The target was an ester cyclase: MSEDNKTSMQRLYQEVIGEGRIELIDELVSPGFVEHEAAPGLEPNRDGVKQFFGMFRAAAPDLTATVEDLIAEGDRVVARVWFSGTQTGELFGLPATGKQFRFQAIDILRFEEGLAVEHWGVTDMAGLMGQLGAPAPETAGTA

The starting design was a 66-residue minibinder: SLKNRSPAIKALTFFIAYFKQQGKTVEEIKEEAKDVEYSDKDFDIALEDEEELKKRGMTTLEFLKQ

Predicted starting complex, target first:
Amino acid sequence: MSEDNKTSMQRLYQEVIGEGRIELIDELVSPGFVEHEAAPGLEPNRDGVKQFFGMFRAAAPDLTATVEDLIAEGDRVVARVWFSGTQTGELFGLPATGKQFRFQAIDILRFEEGLAVEHWGVTDMAGLMGQLGAPAPETAGTA
Amino acid sequence: SLKNRSPAIKALTFFIAYFKQQGKTVEEIKEEAKDVEYSDKDFDIALEDEEELKKRGMTTLEFLKQ
């Protein structure tokens, strides 16, 4: 049970996020899922999560998640994870920068009957914005 | 008007909305954003825009698409 929940969370990072299999969210996440860290304007539910990662992967098709720690206790799994990729499309109002990014998150999923039912997270959003919103370099050599 | 905002202000508006949803104060948001390059003027505009979006019932995602 705890090992099955850890495997499911790893599949969310690897197959859904890293490989873009957004449809697998229906297989791994409950229809009654509650999201406590929804992006502004997205519903705090399973559909909102699909929309979020669809948007993120459209902006960074090479998005990957590297799990550094994965700890299960009872019905919960906690991951410390690094997300990385290259911003080739618009993201959060920032036009495509072509910049590589890397930021950390702590994610907690609660499971019931093998499905994720609830998520809490802390994401280094300021770090991400700093990497993608960093000033344009002074015109290098100015054309 | 909210239309024709620069990408920097749109991104700051999203950032402010995100942290307000997490229960942060304006002062805490400024501390979170200390490594994000912006002018105080741009931050103030983004803050006013975020408040105006709430007043209008417009989401930040709808705003970003403008």
């Amino acid at each position: 049970m705890s090992e099955d929940n850890k495997t499911s969370m790893q599949r969310l990072y690897q197959e859904v996020i890293g490989e873009g299999r957004i449809e697998l969210i229906d297989e791994l996440v409950s229809p009654g899922f509650v999201e406590h860290e929804a992006a502004p304007g997205l519903e705090p539910n399973r559909d909102g999560v699909k929309q979020f990662f669809g948007m993120f992967r459209a902006a960074a098709p090479d998005l990957t998640a590297t799990v550094e720690d994965l700890i299960a206790e009872g019905d919960r799994v906690v991951a410390r994870v690094w997300f990385s990729g290259t911003q080739t499309g618009e993201l959060f109002g920032l036009p495509a920068t072509g910049k590589q990014f890397r930021f950390q998150a702590i994610d907690i999923l609660r499971f019931e009957e093998g499905l994720a039912v609830e998520h809490w997270g802390v994401t280094d959003m300021a770090g991400l914005m700093g990497q993608l919103g960093a000033p344009a370099p002074e015109t290098a050599g100015t054309a | 008007s909210l239309k024709n905002r620069s990408p920097a202000i749109k991104a700051l508006t999203f950032f402010i909305a995100y942290f307000k949803q997490q229960g942060k104060t304006v002062e805490e948001i400024k501390e979170e954003a200390k490594d994000v390059e912006y002018s105080d003027k741009d931050f103030d505009i983004a803050l006013e825009d975020e408040e105006e979006l709430k007043k209008r019932g417009m989401t930040t995602l709808e705003f970003l698409k403008q």

Every structure and every effect of a mutation described here was predicted by computer, not measured.

Round 1 flagged the binder mutation Q21→N as probably neutral for predicted affinity. In helix 1, Q21 had hydrogen-bonded to the backbone of target A38 and rested against target P40. The shorter asparagine only grazed both, which suggested that these contacts were dispensable. The starting design remained the running best.

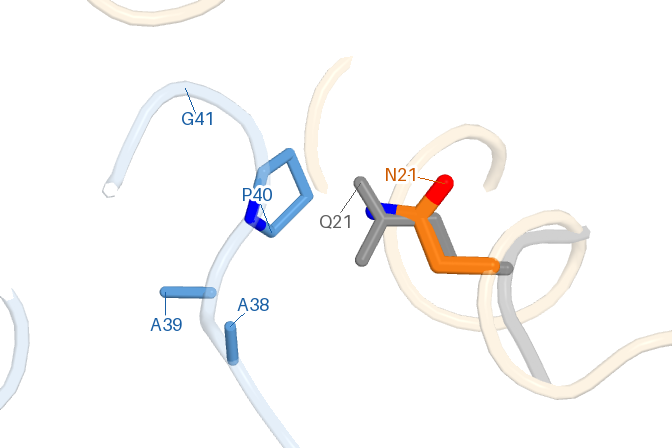
Q21→N beside target A38, A39, P40 and G41, with the old side chain in gray, the new one in orange and target residues in blue. Each close-up shows one of several predicted models, with close polar atoms joined by dashes; only those that persist from model to model count as bonds in the text.

In round 2, predicted binding by the E37→M variant trailed that of the running best. The binder's E37, in a loop, had only brushed target P135, yet with methionine the complex could not be modelled reliably. So faint a contact did not explain the loss.

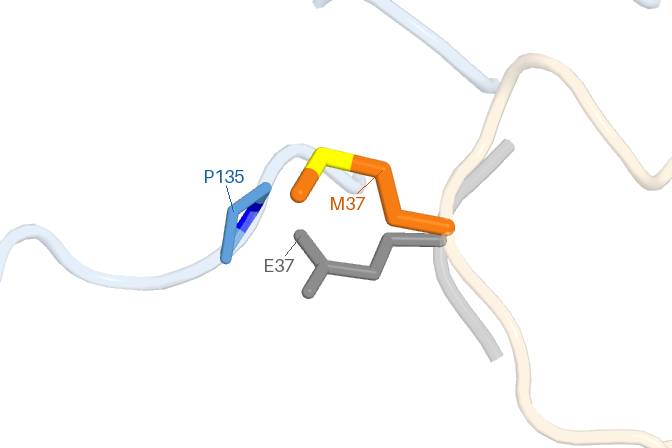
Binder E37→M near target P135, with the variant laid onto the earlier design's pose.

Round 3 tried Q22→V, which lowered predicted affinity. Q22 had sat in helix 1 at the fringe of target H36 and E37, and the variant had no dependable placement. Valine branches close to the backbone and suits helices poorly, so the cost may have arisen within the binder.

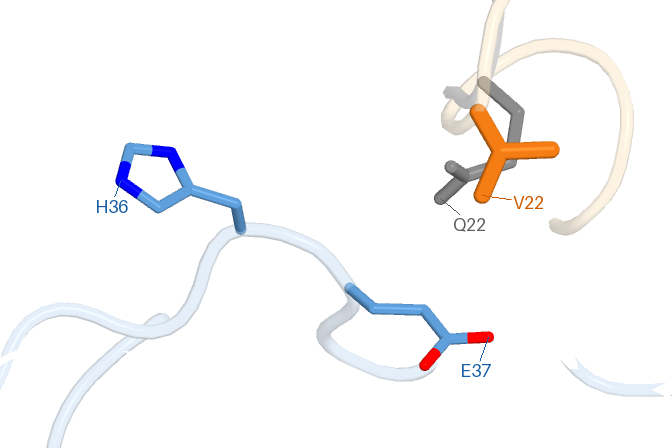
Q22→V near target H36 and E37.

In round 4, L61→F/L64→E made the modelled binder less sticky toward the target. In helix 4, L61 had lain against target G41, L42 and M55, and L64 against target F92 and G93. With both replaced, the binding mode became uncertain. Extra bulk, a charge beside a nonpolar surface, or both could have been responsible.

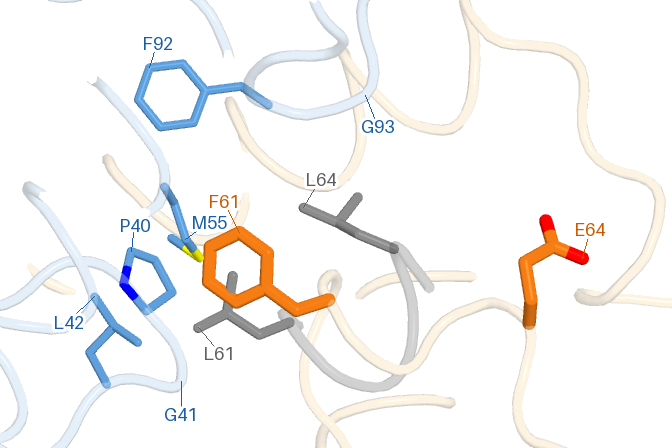
L61→F/L64→E among target P40, G41, L42, M55, F92 and G93.

After A11→S in round 5, predicted affinity was higher. The helix 1 alanine had touched target L94, and serine kept that contact while also reaching target G93. A small polar side chain may have suited the exposed backbone of this glycine-containing loop. S11 was carried forward.

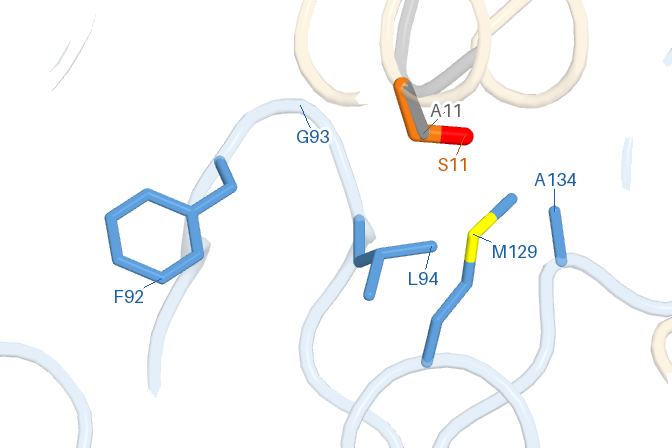
A11→S with target F92, G93, L94, M129 and A134.

Round 6 flagged E32→D for a predicted loss of affinity. In helix 2, glutamate had scarcely reached target A126, whereas aspartate sat against it. Binder F15 also gained target F92 and L94, and binder F19 gained target A126. These additions left the loss unexplained: more contacts need not mean a better design.

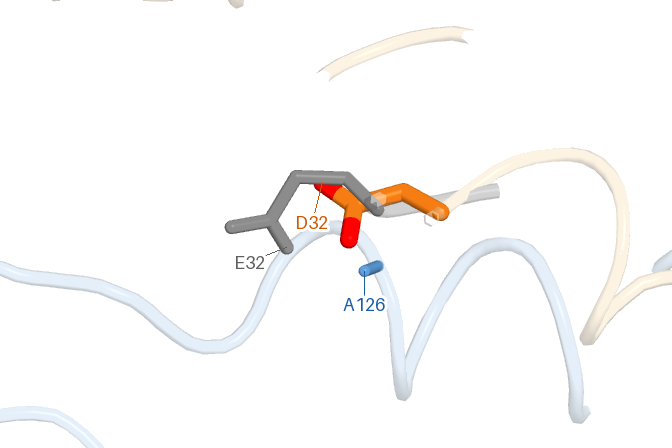
E32→D next to target A126.

In round 7, predicted binding by the V36→I/T60→V variant far surpassed that of the running best. In helix 2, V36 had by then only skimmed target A126, M129 and G130, while isoleucine settled against that methionine. In helix 4, V60 met target P40 as threonine had, but with a methyl replacing the hydroxyl. Binder F14 traded target A39 for M129, and binder F15 lost target M125. Better nonpolar matching was plausible at either mutated site, and both mutations were kept.

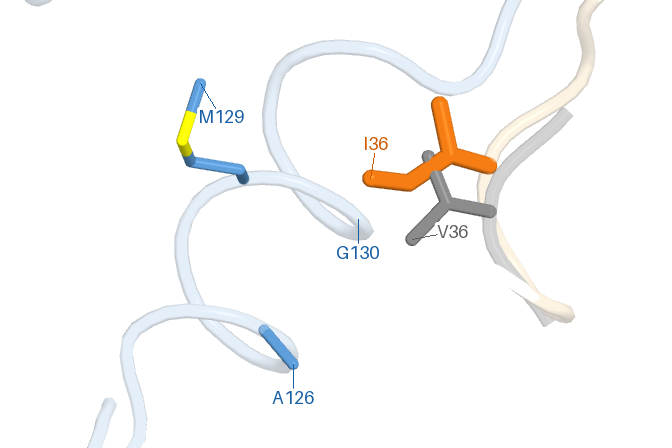
V36→I beside target A126, M129 and G130.

Round 8 made the reversion I36→V, which reduced predicted affinity. Valine touched target A126 instead of M129, and binder F14 and F15 lost that methionine too, although F15 regained target M125 and binder Y18 leaned onto target E37. This isolated an advantage of isoleucine over valine, possibly through target M129, but left V60's share unsettled. I36 stayed.

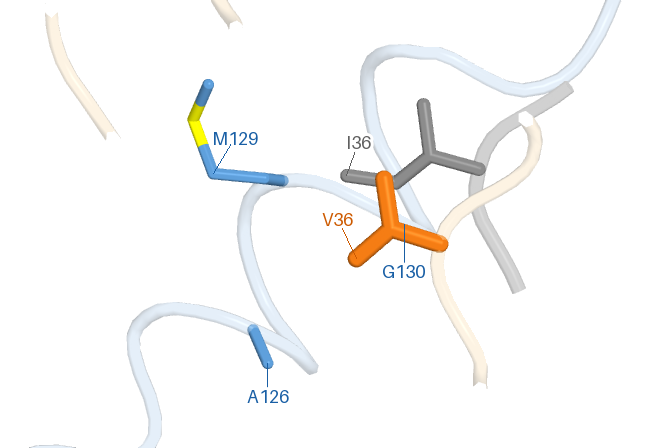
I36→V beside target A126, M129 and G130.

In round 9, L64→F left the binder far less sticky in the prediction. Leucine had covered target F92 and G93, but phenylalanine found no lasting partner, and binder L61 lost target G41 and L42. The rigid ring probably fitted poorly and unseated helix 4.

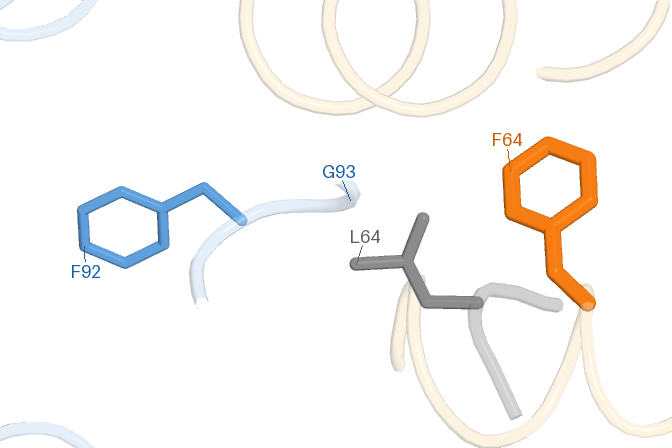
L64→F near target F92 and G93.

After K10→Q in round 10, computed affinity was far lower. K10, in helix 1, had made only glancing contact with target G93, yet the variant could not be placed with confidence. The lysine's charge may have mattered, but the contacts offered no explanation.

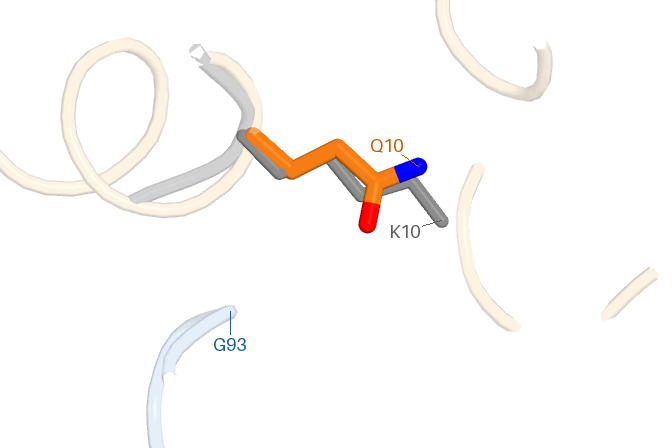
K10→Q near target G93, with the variant laid onto the earlier design's pose.

Round 11 flagged A17→S/L64→F for a large predicted loss of affinity. S17, in helix 1, preserved alanine's contact with target P40. F64 again failed to hold target F92 and G93, and binder L61 lost target M55. Since L64→F alone had been very costly, the result said little about serine.

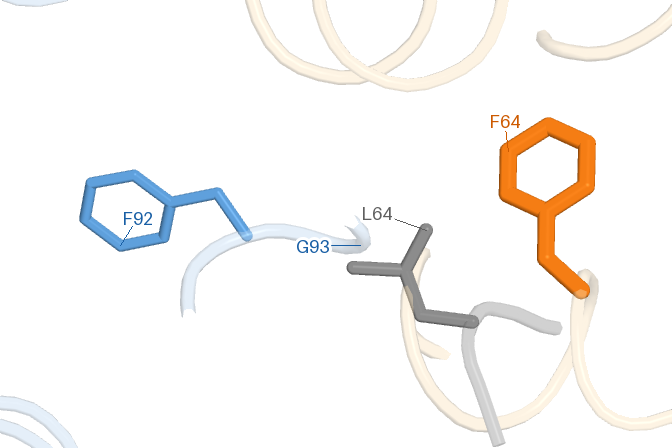
L64→F in the double mutant, near target F92 and G93.

In round 12, predicted binding by the F14→L variant fell far behind that of the running best. From helix 1, F14 had bridged target P40, F92, M125 and M129, and with leucine no convincing complex emerged. Although also hydrophobic, leucine presumably lacked the breadth to span two target loops and a helix.

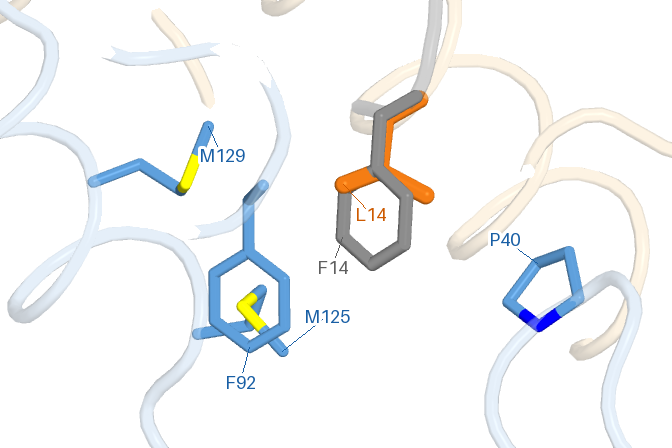
F14→L among target P40, F92, M125 and M129.

Round 13 introduced E32→A/L64→Y, which sharply lowered predicted affinity. A32, like the glutamate, hardly met target A126. Y64 gave up leucine's hold on target F92 and G93, while binder V60 and L61 came away from target P40, G41 and L42. The resemblance to L64→F pointed toward the aromatic ring, although neither mutation was tested alone.

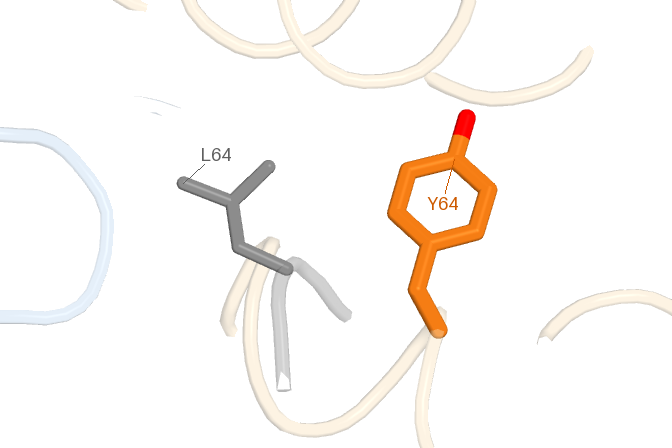
L64→Y with the old binder laid onto the new pose and no target residue close enough to be drawn.

In round 14, P7→D rendered the modelled binder less sticky. Both residues lay against target P95 from helix 1, so the contacts did not account for the drop. A charged carboxylate may simply have been a poorer neighbor for that nonpolar ring.

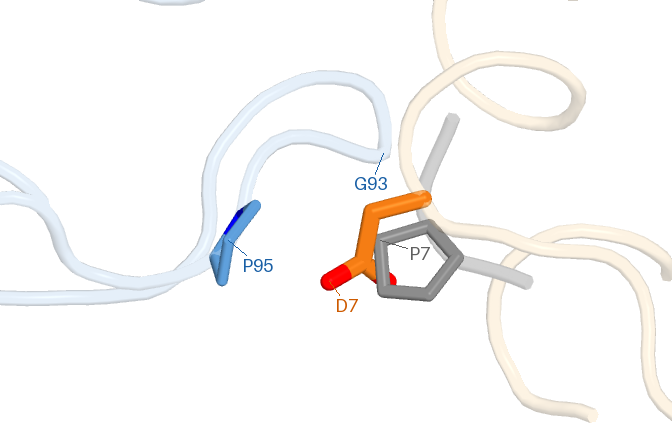
P7→D beside target G93 and P95.

After Y18→M/F19→G in round 15, expected affinity was lower. M18 retained tyrosine's contacts with target P40 and M125 but lost its hydrogen bond to target E37. G19 lost phenylalanine's light touch on target M125 and A126, while binder D35 picked up that alanine. The missing bond, the smaller nonpolar surface or glycine's loosening of helix 1 could each have contributed.

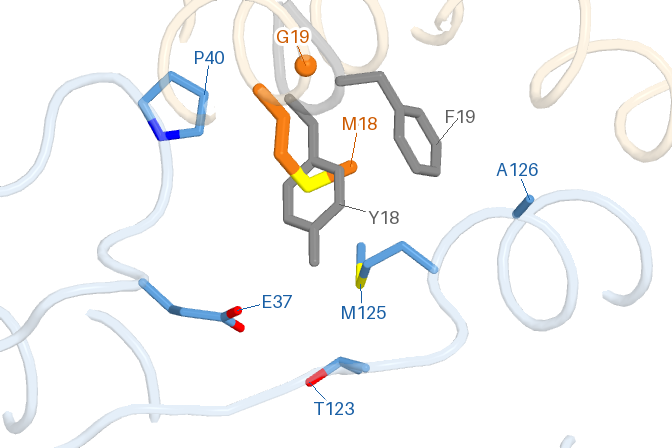
Y18→M/F19→G with target E37, P40, T123, M125 and A126.

Round 16 flagged I36→A for a predicted gain in affinity. Alanine kept isoleucine's contact with target M129, added target G133, and formed a backbone-to-backbone hydrogen bond with target A134. Binder A8 reached target P135, and binder F15 exchanged target A126 for F92 and L94. Meanwhile, binder F14 lost target M129, and binder Y18 lost its bond to target E37. Smallness alone was not the explanation, since valine had done worse than isoleucine. More likely, both favored residues engaged target M129, and alanine also let the backbones approach. A36 was carried forward.

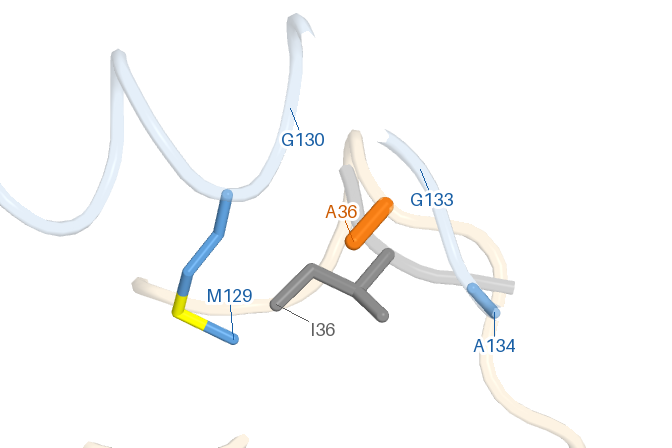
I36→A with target M129, G130, G133 and A134.

In round 17, predicted binding by the L61→M variant resembled that of the running best. Methionine kept leucine's contacts with target G41 and L42 and extended to target M55, while binder Y38 gained target M129. The site apparently tolerated a flexible nonpolar chain without rewarding its reach, so L61 stayed.

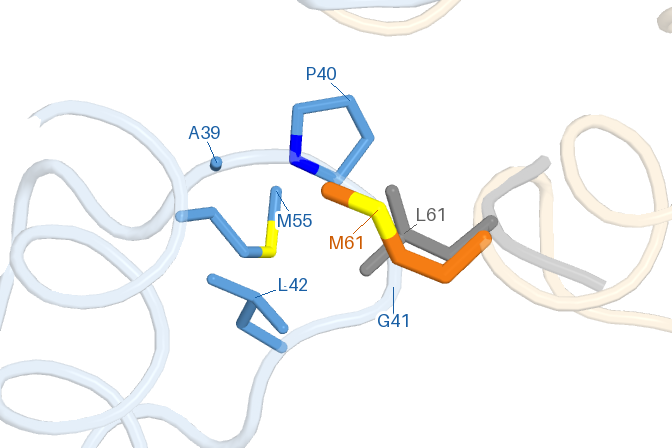
L61→M with target A39, P40, G41, L42 and M55.

The best design overall carried A11→S/V36→A/T60→V and was predicted to bind far better than the start, with a confidently modelled interface: SLKNRSPAIKSLTFFIAYFKQQGKTVEEIKEEAKDAEYSDKDFDIALEDEEELKKRGMTVLEFLKQ

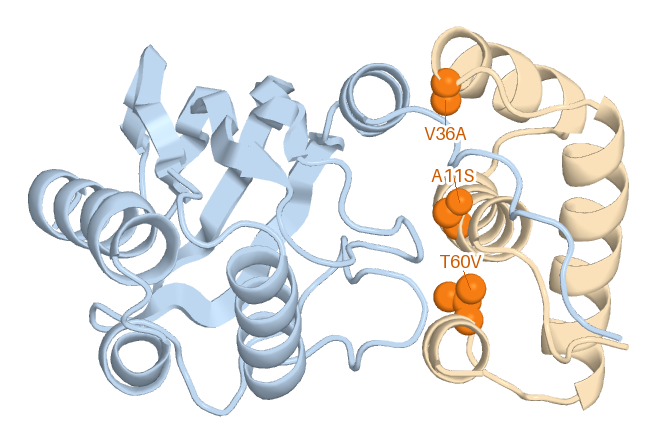
The final complex, with the target in pale blue, the binder in pale orange and side chains that differ from the start as orange spheres.

Taken together, the predictions favored a largely nonpolar binder face that joined the target's P40 loop, its F92–P95 loop and the helix bearing its M125 and M129. Binder helix 1 carried the center, with an aromatic ring preferred at position 14 and F15, Y18 and F19 alongside it. At the edge, the predictions preferred proline at 7, lysine at 10 and a small serine at 11. Binder position 36 did best as alanine, touching target M129 with its backbone bonded to target A134. In helix 4, the favored design had valine at 60, though its own contribution was unresolved, and leucine at 64, while leucine and methionine served about equally at 61.

The clearest things to avoid in the binder were an aromatic ring at 64, leucine in place of F14 and glutamine in place of K10. The predictions also disfavored P7→D and the pairs Y18→M/F19→G and L61→F/L64→E. Even Q22→V, E32→D and E37→M, at binder residues that had hardly met the target, lowered predicted affinity, so sparse contact did not make a position free to change.